The binder, a nanobody, covers a mostly helical surface of a bacterial Regulator of ribonuclease activity B domain-containing protein, where hydrophobic side chains lie among charged ones. All structures and changes in binding described here come from computation, not experiment.

Target: MISLQSLHDLFENMRSAPQVDVSARLLWGYFFFGETSEPLELLAEELERLGYTVVRLELTDDEFSYVLHVELIEHHTPQSLFDRNSELEALAAVHEGISYDGMDVGPVS

Starting nanobody: QVQLQESGGGLVQAGGSLRLSCAVSGITSIVAVAYWYRQAPGKQRELVAIILLSLTTDYADSAKGRFTISRDNTKNTVYLQMDNLKPEDTAVYYCNAADTSGSYWGQGTQVTVSS

This is the structural model for those sequences.
Amino acid sequence: MISLQSLHDLFENMRSAPQVDVSARLLWGYFFFGETSEPLELLAEELERLGYTVVRLELTDDEFSYVLHVELIEHHTPQSLFDRNSELEALAAVHEGISYDGMDVGPVS
Amino acid sequence: QVQLQESGGGLVQAGGSLRLSCAVSGITSIVAVAYWYRQAPGKQRELVAIILLSLTTDYADSAKGRFTISRDNTKNTVYLQMDNLKPEDTAVYYCNAADTSGSYWGQGTQVTVSS
Repeated sequence: MISLQSLHDLFENMRSAPQVDVSARLLWGYFFFGETSEPLELLAEELERLGYTVVRLELTDDEFSYVLHVELIEHHTPQSLFDRNSELEALAAVHEGISYDGMDVGPVS
Repeated sequence: QVQLQESGGGLVQAGGSLRLSCAVSGITSIVAVAYWYRQAPGKQRELVAIILLSLTTDYADSAKGRFTISRDNTKNTVYLQMDNLKPEDTAVYYCNAADTSGSYWGQGTQVTVSS
């Protein structure tokens, strides 16, 4: 899991040369991997009830894993993103064979 | 070792209220996800409510509008406020809490709603 200090550094870098306004609501993506699709299908349903948009659940290019990609439009600070990563990791850990793999961010639209 | 202690159950008349508490001890980090489940005799255990670190919540349809899950991160304690209780809410209520290391269950607290 990414440390809080690394997230502080990431946000400082984005502020100093921004193509992206970190003070705004942004499109945050979150990624989960599993060897089978069924646990990811269950997780996707949980995340939809929690307000996430499911972007895709599909076989990876190497064909040995499935990836679940979900999104939220939200604002983050380093602390709130650290907390987000913690709760997503814990949600994934309830299911056997799933891992939380991290996040990305882009502009809305 | 992580321990969860539920409290606040008991006997209450229909239309009444109870507040359940789940105190989490022995955890070295913050509770990342917390759940309340319930199980009535002869029935499967069912999810009642979930709360995240972000304070995002969700509820079973049977609980919406009557139950409220909340948390106090400074005390590592999770609550379930149950209002307008009905006899069908009678069950053992279980707390489940997870951090990045694992998931932990309490031993349950009995809620009995009489008509």

Residues are numbered sequentially along each chain, not by an antibody scheme. Substitutions are always in the binder, and each mutant is made from and compared with the incumbent, the best design so far.

What happens with threonine in place of Ala32 in CDR1 and asparagine in place of Leu52 in CDR2?

Result: The mutant ranks lower. Ala32 only grazes the target, while Leu52 rests against the target's Leu50, Glu87 and Leu91. No reliable pose emerges, perhaps because polar asparagine suits those leucines poorly.

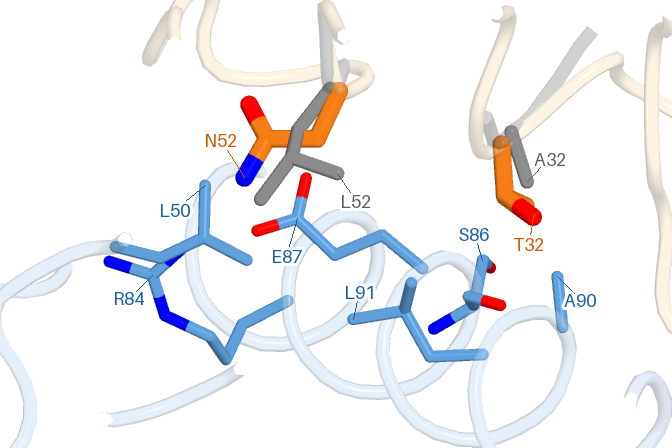
Asn52 and Thr32, overlaid on the earlier pose near target Leu50, Glu87 and Leu91, with old side chains gray, new ones orange and target residues blue. Only one of the repeated predictions is pictured each time, with dashes for its possible hydrogen bonds; some don't hold up in repeat predictions, and the text doesn't count them.

How does CDR2 fare with leucine in place of Ile50 and lysine in place of both Leu52 and Ser54?

Result: It scores below the incumbent, and its placement is uncertain. Ser54 hydrogen-bonds to the target's Arg84 and Glu87. Long, charged lysines may fit neither there nor in Leu52's hydrophobic spot.

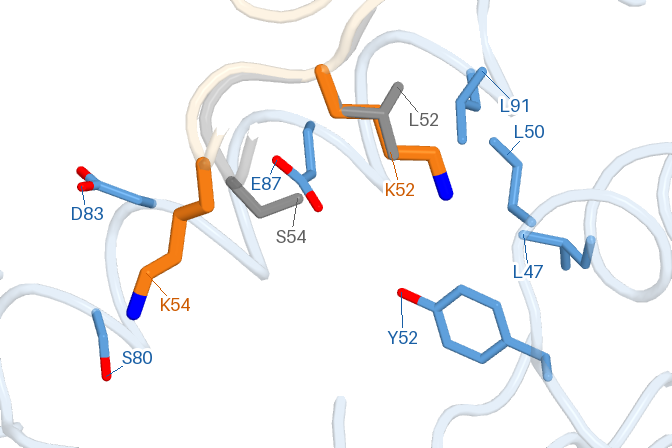
Lys52 and Lys54, overlaid on the earlier pose near target Leu50, Asp83, Glu87 and Leu91.

What about proline in place of both Val33 (CDR1) and Asp58 (CDR2), with threonine in place of Ile50?

Result: This ranks lower, without a dependable pose. Val33 lies against the target's Glu87 and Leu91, and Asp58 forms a salt bridge with its Arg49. Proline cannot supply that charge and may distort the backbone.

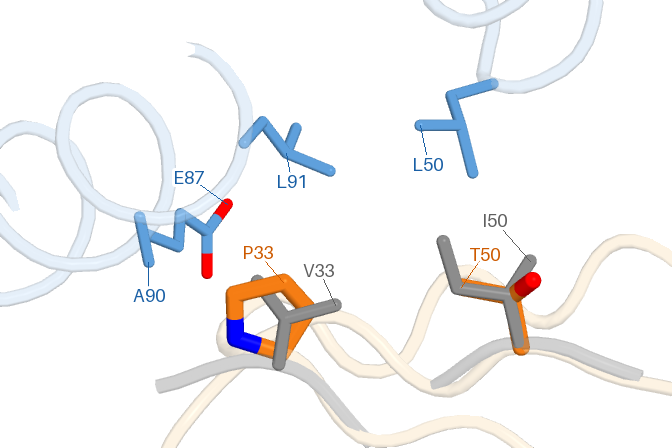
Pro33 and Thr50, overlaid on the earlier pose near target Leu50, Glu87, Ala90 and Leu91.

What follows from proline in place of Ile30 in CDR1 and alanine in place of Ser103 in CDR3?

Result: The mutant scores above the incumbent, and both substitutions are kept. Neither position touches the target consistently, before or after, so contacts do not explain the gain.

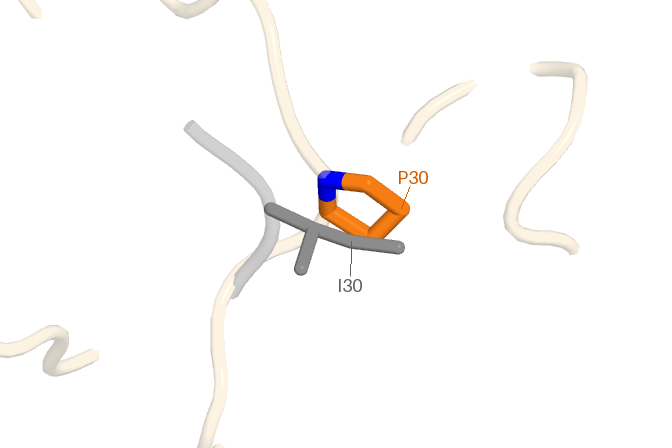
Proline in place of Ile30, with no target residue close enough to draw.

Where do valine in place of Tyr35 (CDR1) and tyrosine in place of Thr100 (CDR3) leave the design?

Result: Far below the incumbent, with no trustworthy pose. Tyr35 brushes the target's Leu91 and Val94, and Thr100 sits against its Glu89. Shrinking the former or enlarging the latter could spoil the fit.

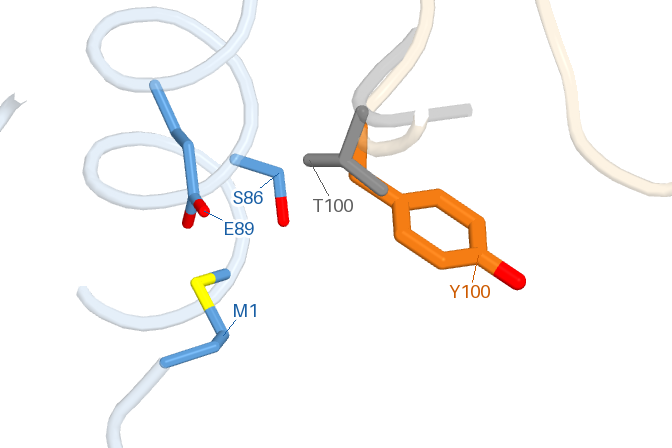
Tyrosine in place of Thr100, beside target Met1, Ser86 and Glu89.

What does phenylalanine in place of Asp99 do in CDR3?

Result: It ranks higher and is carried forward. Either side chain only skims the target's Ala90. Elsewhere, binder Thr100 gains contact with target Ser86 while binder Ala32 loses contact with target Glu87, which may reflect a small shift in seating.

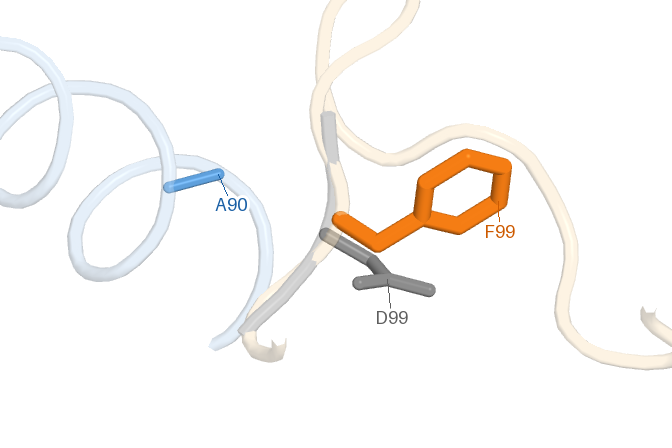
Phenylalanine in place of Asp99, beside target Ala90.

How do phenylalanine in place of Tyr35 and tyrosine in place of Leu52 compare?

Result: The pair scores far below the incumbent, and the pose becomes unreliable. Position 35 loses only a hydroxyl, whereas position 52 gains a rigid ring that may crowd the target's Leu50, Glu87 and Leu91.

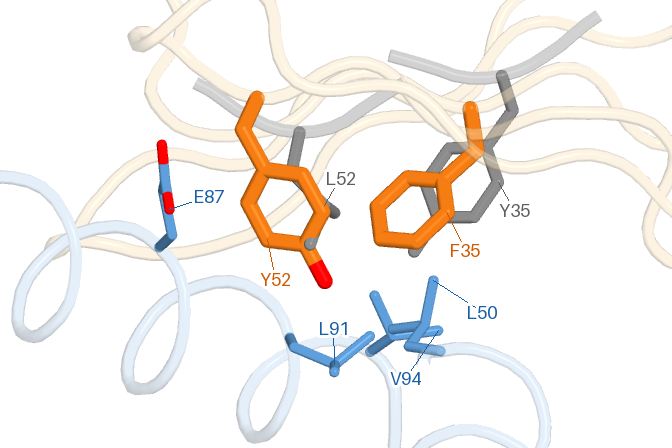
Tyr52 and Phe35 near target Leu50, Glu87, Leu91 and Val94.

What is the effect of tryptophan in place of Ile50?

Result: The design ranks far lower and has no convincing pose. Ile50 makes only light contact with the target's Leu50 and Leu91. This lone substitution suggests that light contact need not mean room for a large ring.

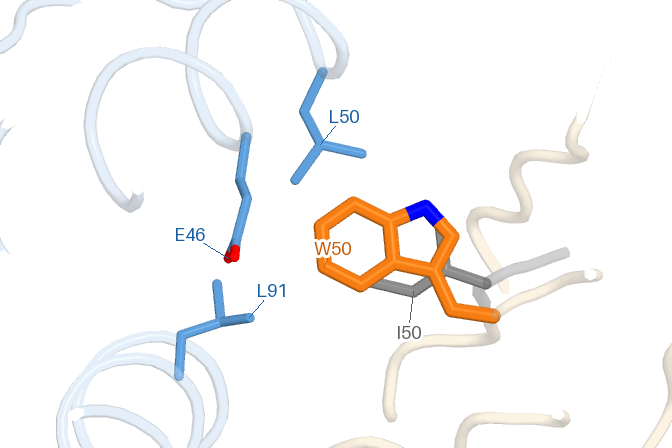
Tryptophan in place of Ile50, near target Glu46, Leu50 and Leu91.

What comes of methionine in place of Leu52, aspartate in place of Phe99 and, also in CDR3, alanine in place of Gly102?

Result: The mutant ranks higher and becomes the incumbent. Met52, hydrophobic and flexible, keeps leucine's contacts with the target's Leu50, Glu87 and Leu91. Ala102 and the restored Asp99 both graze its Ala93.

Binder Ala32 regains target Glu87, Val33 reaches target Ala90, and Tyr35 hydrogen-bonds to target Glu46. No single substitution can claim the credit.

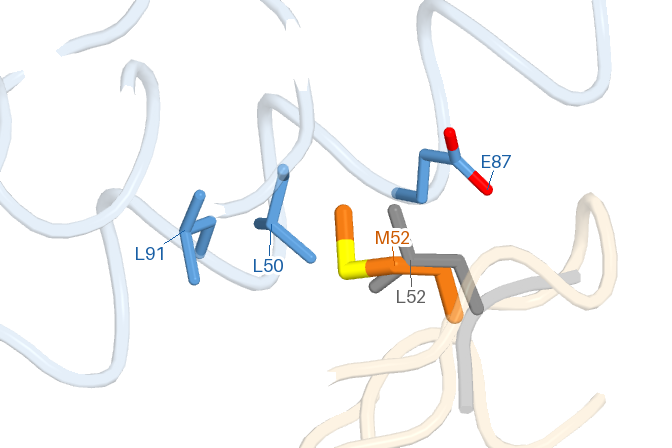
Methionine in place of Leu52, among target Leu50, Glu87 and Leu91.

How about threonine in place of Met52, arginine in place of Ser101 (CDR3) and glycine in place of Ala102?

Result: The score falls far below the incumbent's, leaving the pose in doubt. Threonine is probably too short and polar to replace methionine against the target's leucines. The other two substitutions alter residues that skim its Ala93.

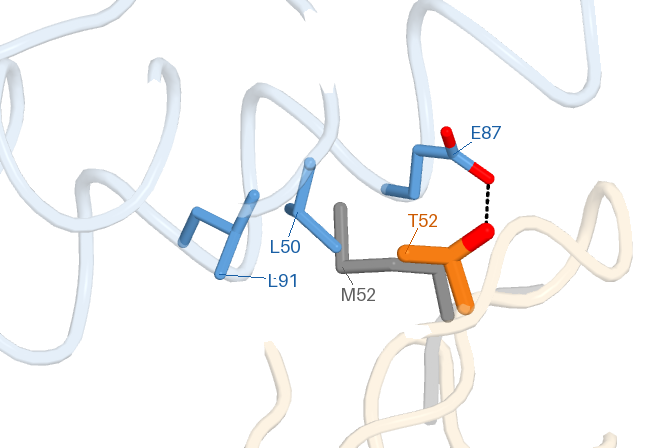
Threonine in place of Met52, near target Leu50, Glu87 and Leu91.

What happens in CDR3 with leucine in place of Ala98 and tryptophan in place of Thr100?

Result: This mutant ranks far lower and cannot be placed reliably. Ala98 nestles against the target's Ala90, and Thr100 against its Met1, Ser86 and Glu89. Added bulk at either site may push the loop away.

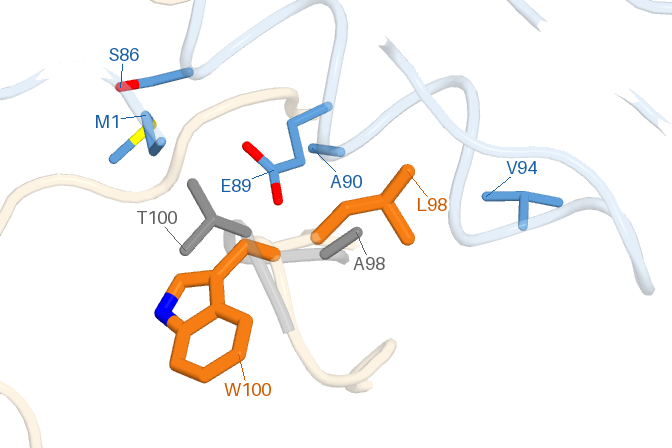
Trp100 and Leu98 near target Met1, Ser86, Glu89 and Ala90.

How do isoleucine in place of Tyr35 and aspartate in place of Leu55 (CDR2) fare?

Result: They score above the incumbent, and both stay. Ile35 gives up tyrosine's hydrogen bond and packing with the target's Glu46 but keeps the hydrophobic contact with its Val94. Position 55 has no lasting target contact either way.

Binder Ala32 loses target Glu87, while framework Asp61 gains a salt bridge to target Arg49, which may help offset the losses.

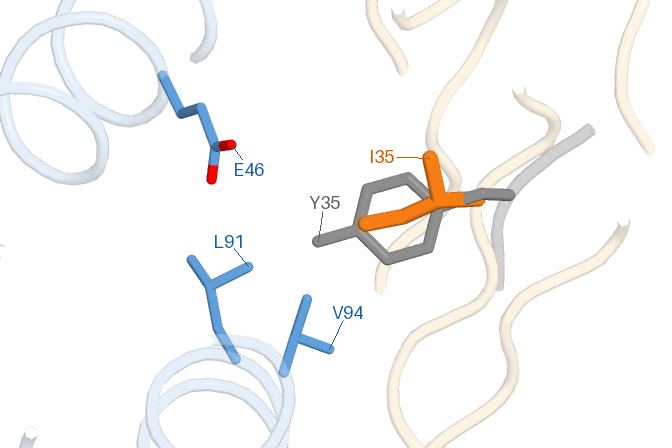
Isoleucine in place of Tyr35, near target Glu46, Leu91 and Val94.

What about alanine in place of Ile50 and proline in place of Met52?

Result: The mutant lands far below the incumbent, with no credible pose. Both substitutions remove hydrophobic bulk facing the target's Leu50 and Leu91, and proline may also bend CDR2.

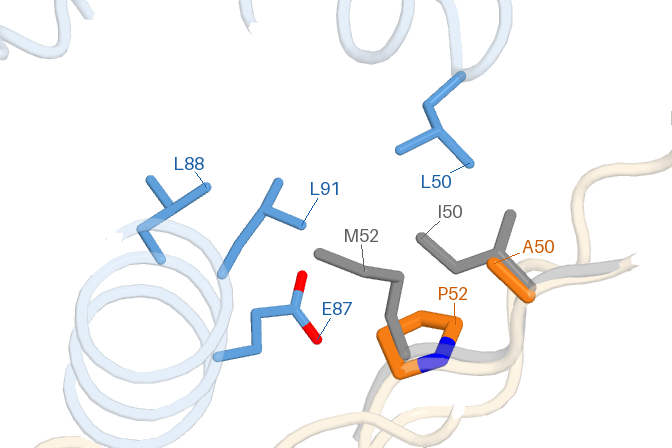
Pro52 and Ala50, overlaid on the earlier pose near target Leu50, Glu87 and Leu91.

What do threonine in place of Ser54 and asparagine in place of Thr56 do in CDR2?

Result: Together they rank higher and are adopted. In the incumbent, Ser54 hydrogen-bonds only to the target's Glu87. Thr54 keeps those bonds, restores the one to its Arg84 and, with an extra methyl group, also presses against Glu87.

Asn56 still lies against the target's Leu50 and adds a hydrogen bond to that residue's backbone. Either substitution could account for the gain.

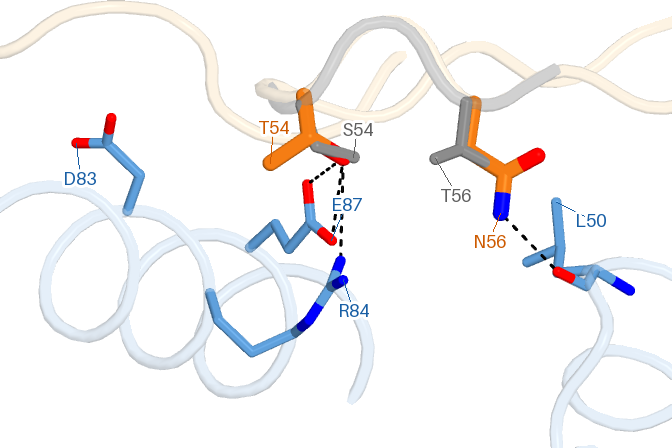
Thr54 and Asn56 beside target Leu50, Arg84 and Glu87.

How does CDR3 respond to aspartate in place of Asn96, serine in place of Thr100 and serine in place of Ala103?

Result: The design scores below the incumbent. Position 96 still grazes the target's Val94, and position 103 still rests on it. Ser100 keeps the target's Glu89 but loses its Met1 and Ser86, suggesting that threonine's methyl group is useful.

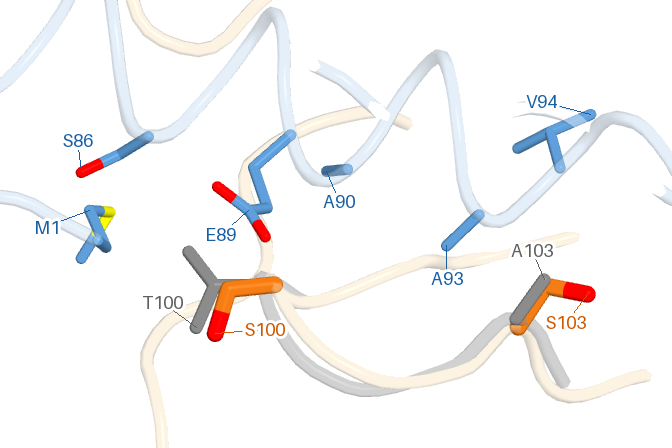
Ser100 and Ser103 near target Met1, Ser86, Glu89 and Val94.

What follows from valine in place of Ile35, tyrosine in place of Asp58 and alanine in place of Thr100?

Result: The mutant ranks far lower. Val35 still meets the target's Val94. Tyr58 spreads over its Glu46, Arg49 and Leu50 but forfeits the salt bridge, and Ala100 loses its Ser86.

Binder Thr54 also loses its bond to target Arg84, and Ala103 its contact with target Val94. The broader packing apparently cannot compensate.

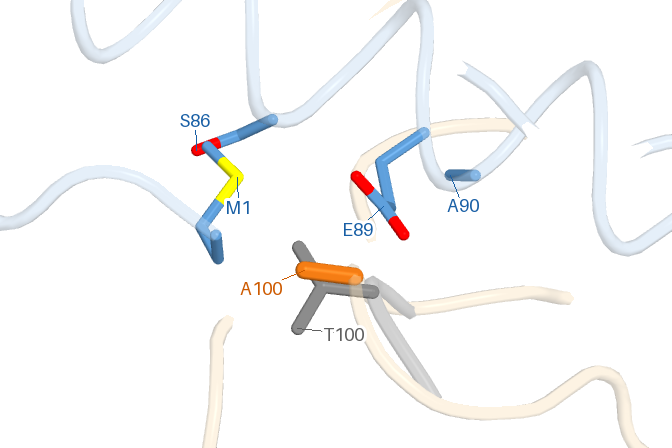
Alanine in place of Thr100, near target Met1, Ser86 and Glu89.

Where do asparagine in place of Ala32 and glutamine in place of Ala98 rank?

Result: Far lower than the incumbent, with the pose unresolved. Ala32 skims the target's Ser86, Glu87 and Ala90, and Ala98 sits directly against that same alanine. Larger polar side chains may not fit so close to the helix.

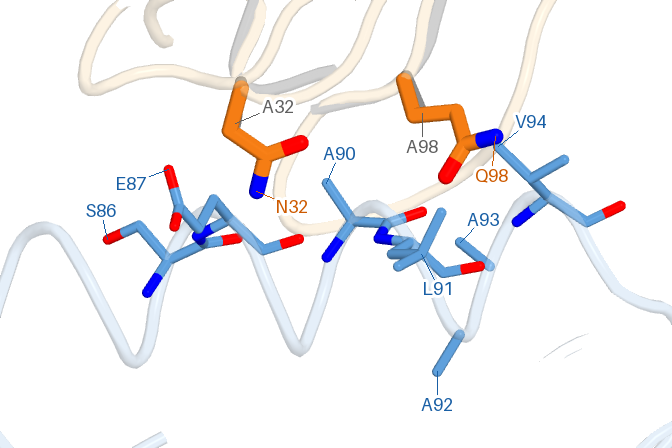
Gln98 and Asn32, overlaid on the earlier pose near target Ser86, Glu87 and Ala90.

The best design overall carries Pro30, Ile35, Met52, Thr54, Asp55, Asn56, Ala102 and Ala103. It ranks far higher than the start, and its interface is predicted with confidence.

Final nanobody: QVQLQESGGGLVQAGGSLRLSCAVSGITSPVAVAIWYRQAPGKQRELVAIIMLTDNTDYADSAKGRFTISRDNTKNTVYLQMDNLKPEDTAVYYCNAADTSAAYWGQGTQVTVSS

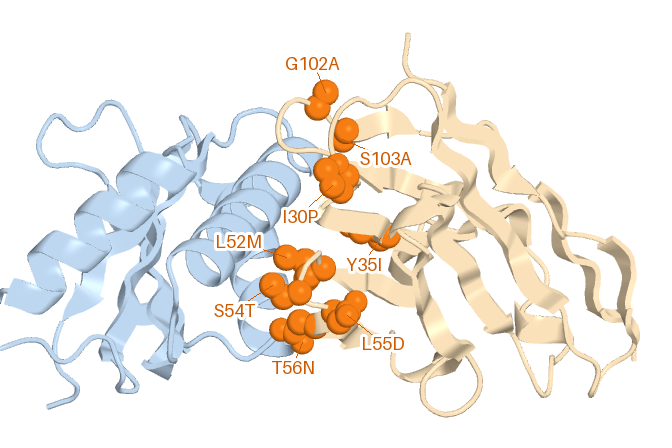
The final complex, with the target pale blue, the binder pale orange and side chains that differ from the start as orange spheres.

The predictions favor a binder that covers the target's Leu50, Ala90, Leu91 and Val94 with modest hydrophobic side chains: Val33, Ile35, Met52, Ala98 and Ala103. Around these they favor hydrogen bonds, from the Leu53 backbone to target Glu87, from Thr54 to target Arg84 and Glu87, and from Asn56 to the target's Leu50 backbone.

The target's Arg49 is best met by acidic residues, Asp58 and Asp61, although binder Lys64 remains nearby with a like charge. Threonine at position 100 spans the target's Met1, Ser86 and Glu89.

The predictions disfavor tryptophan at position 50, the only losing substitution tested alone. More tentatively, they argue against enlarging Ala32 or Ala98, putting polar, aromatic or proline residues at 52, removing the charge at 58, and making Thr100 either larger or smaller.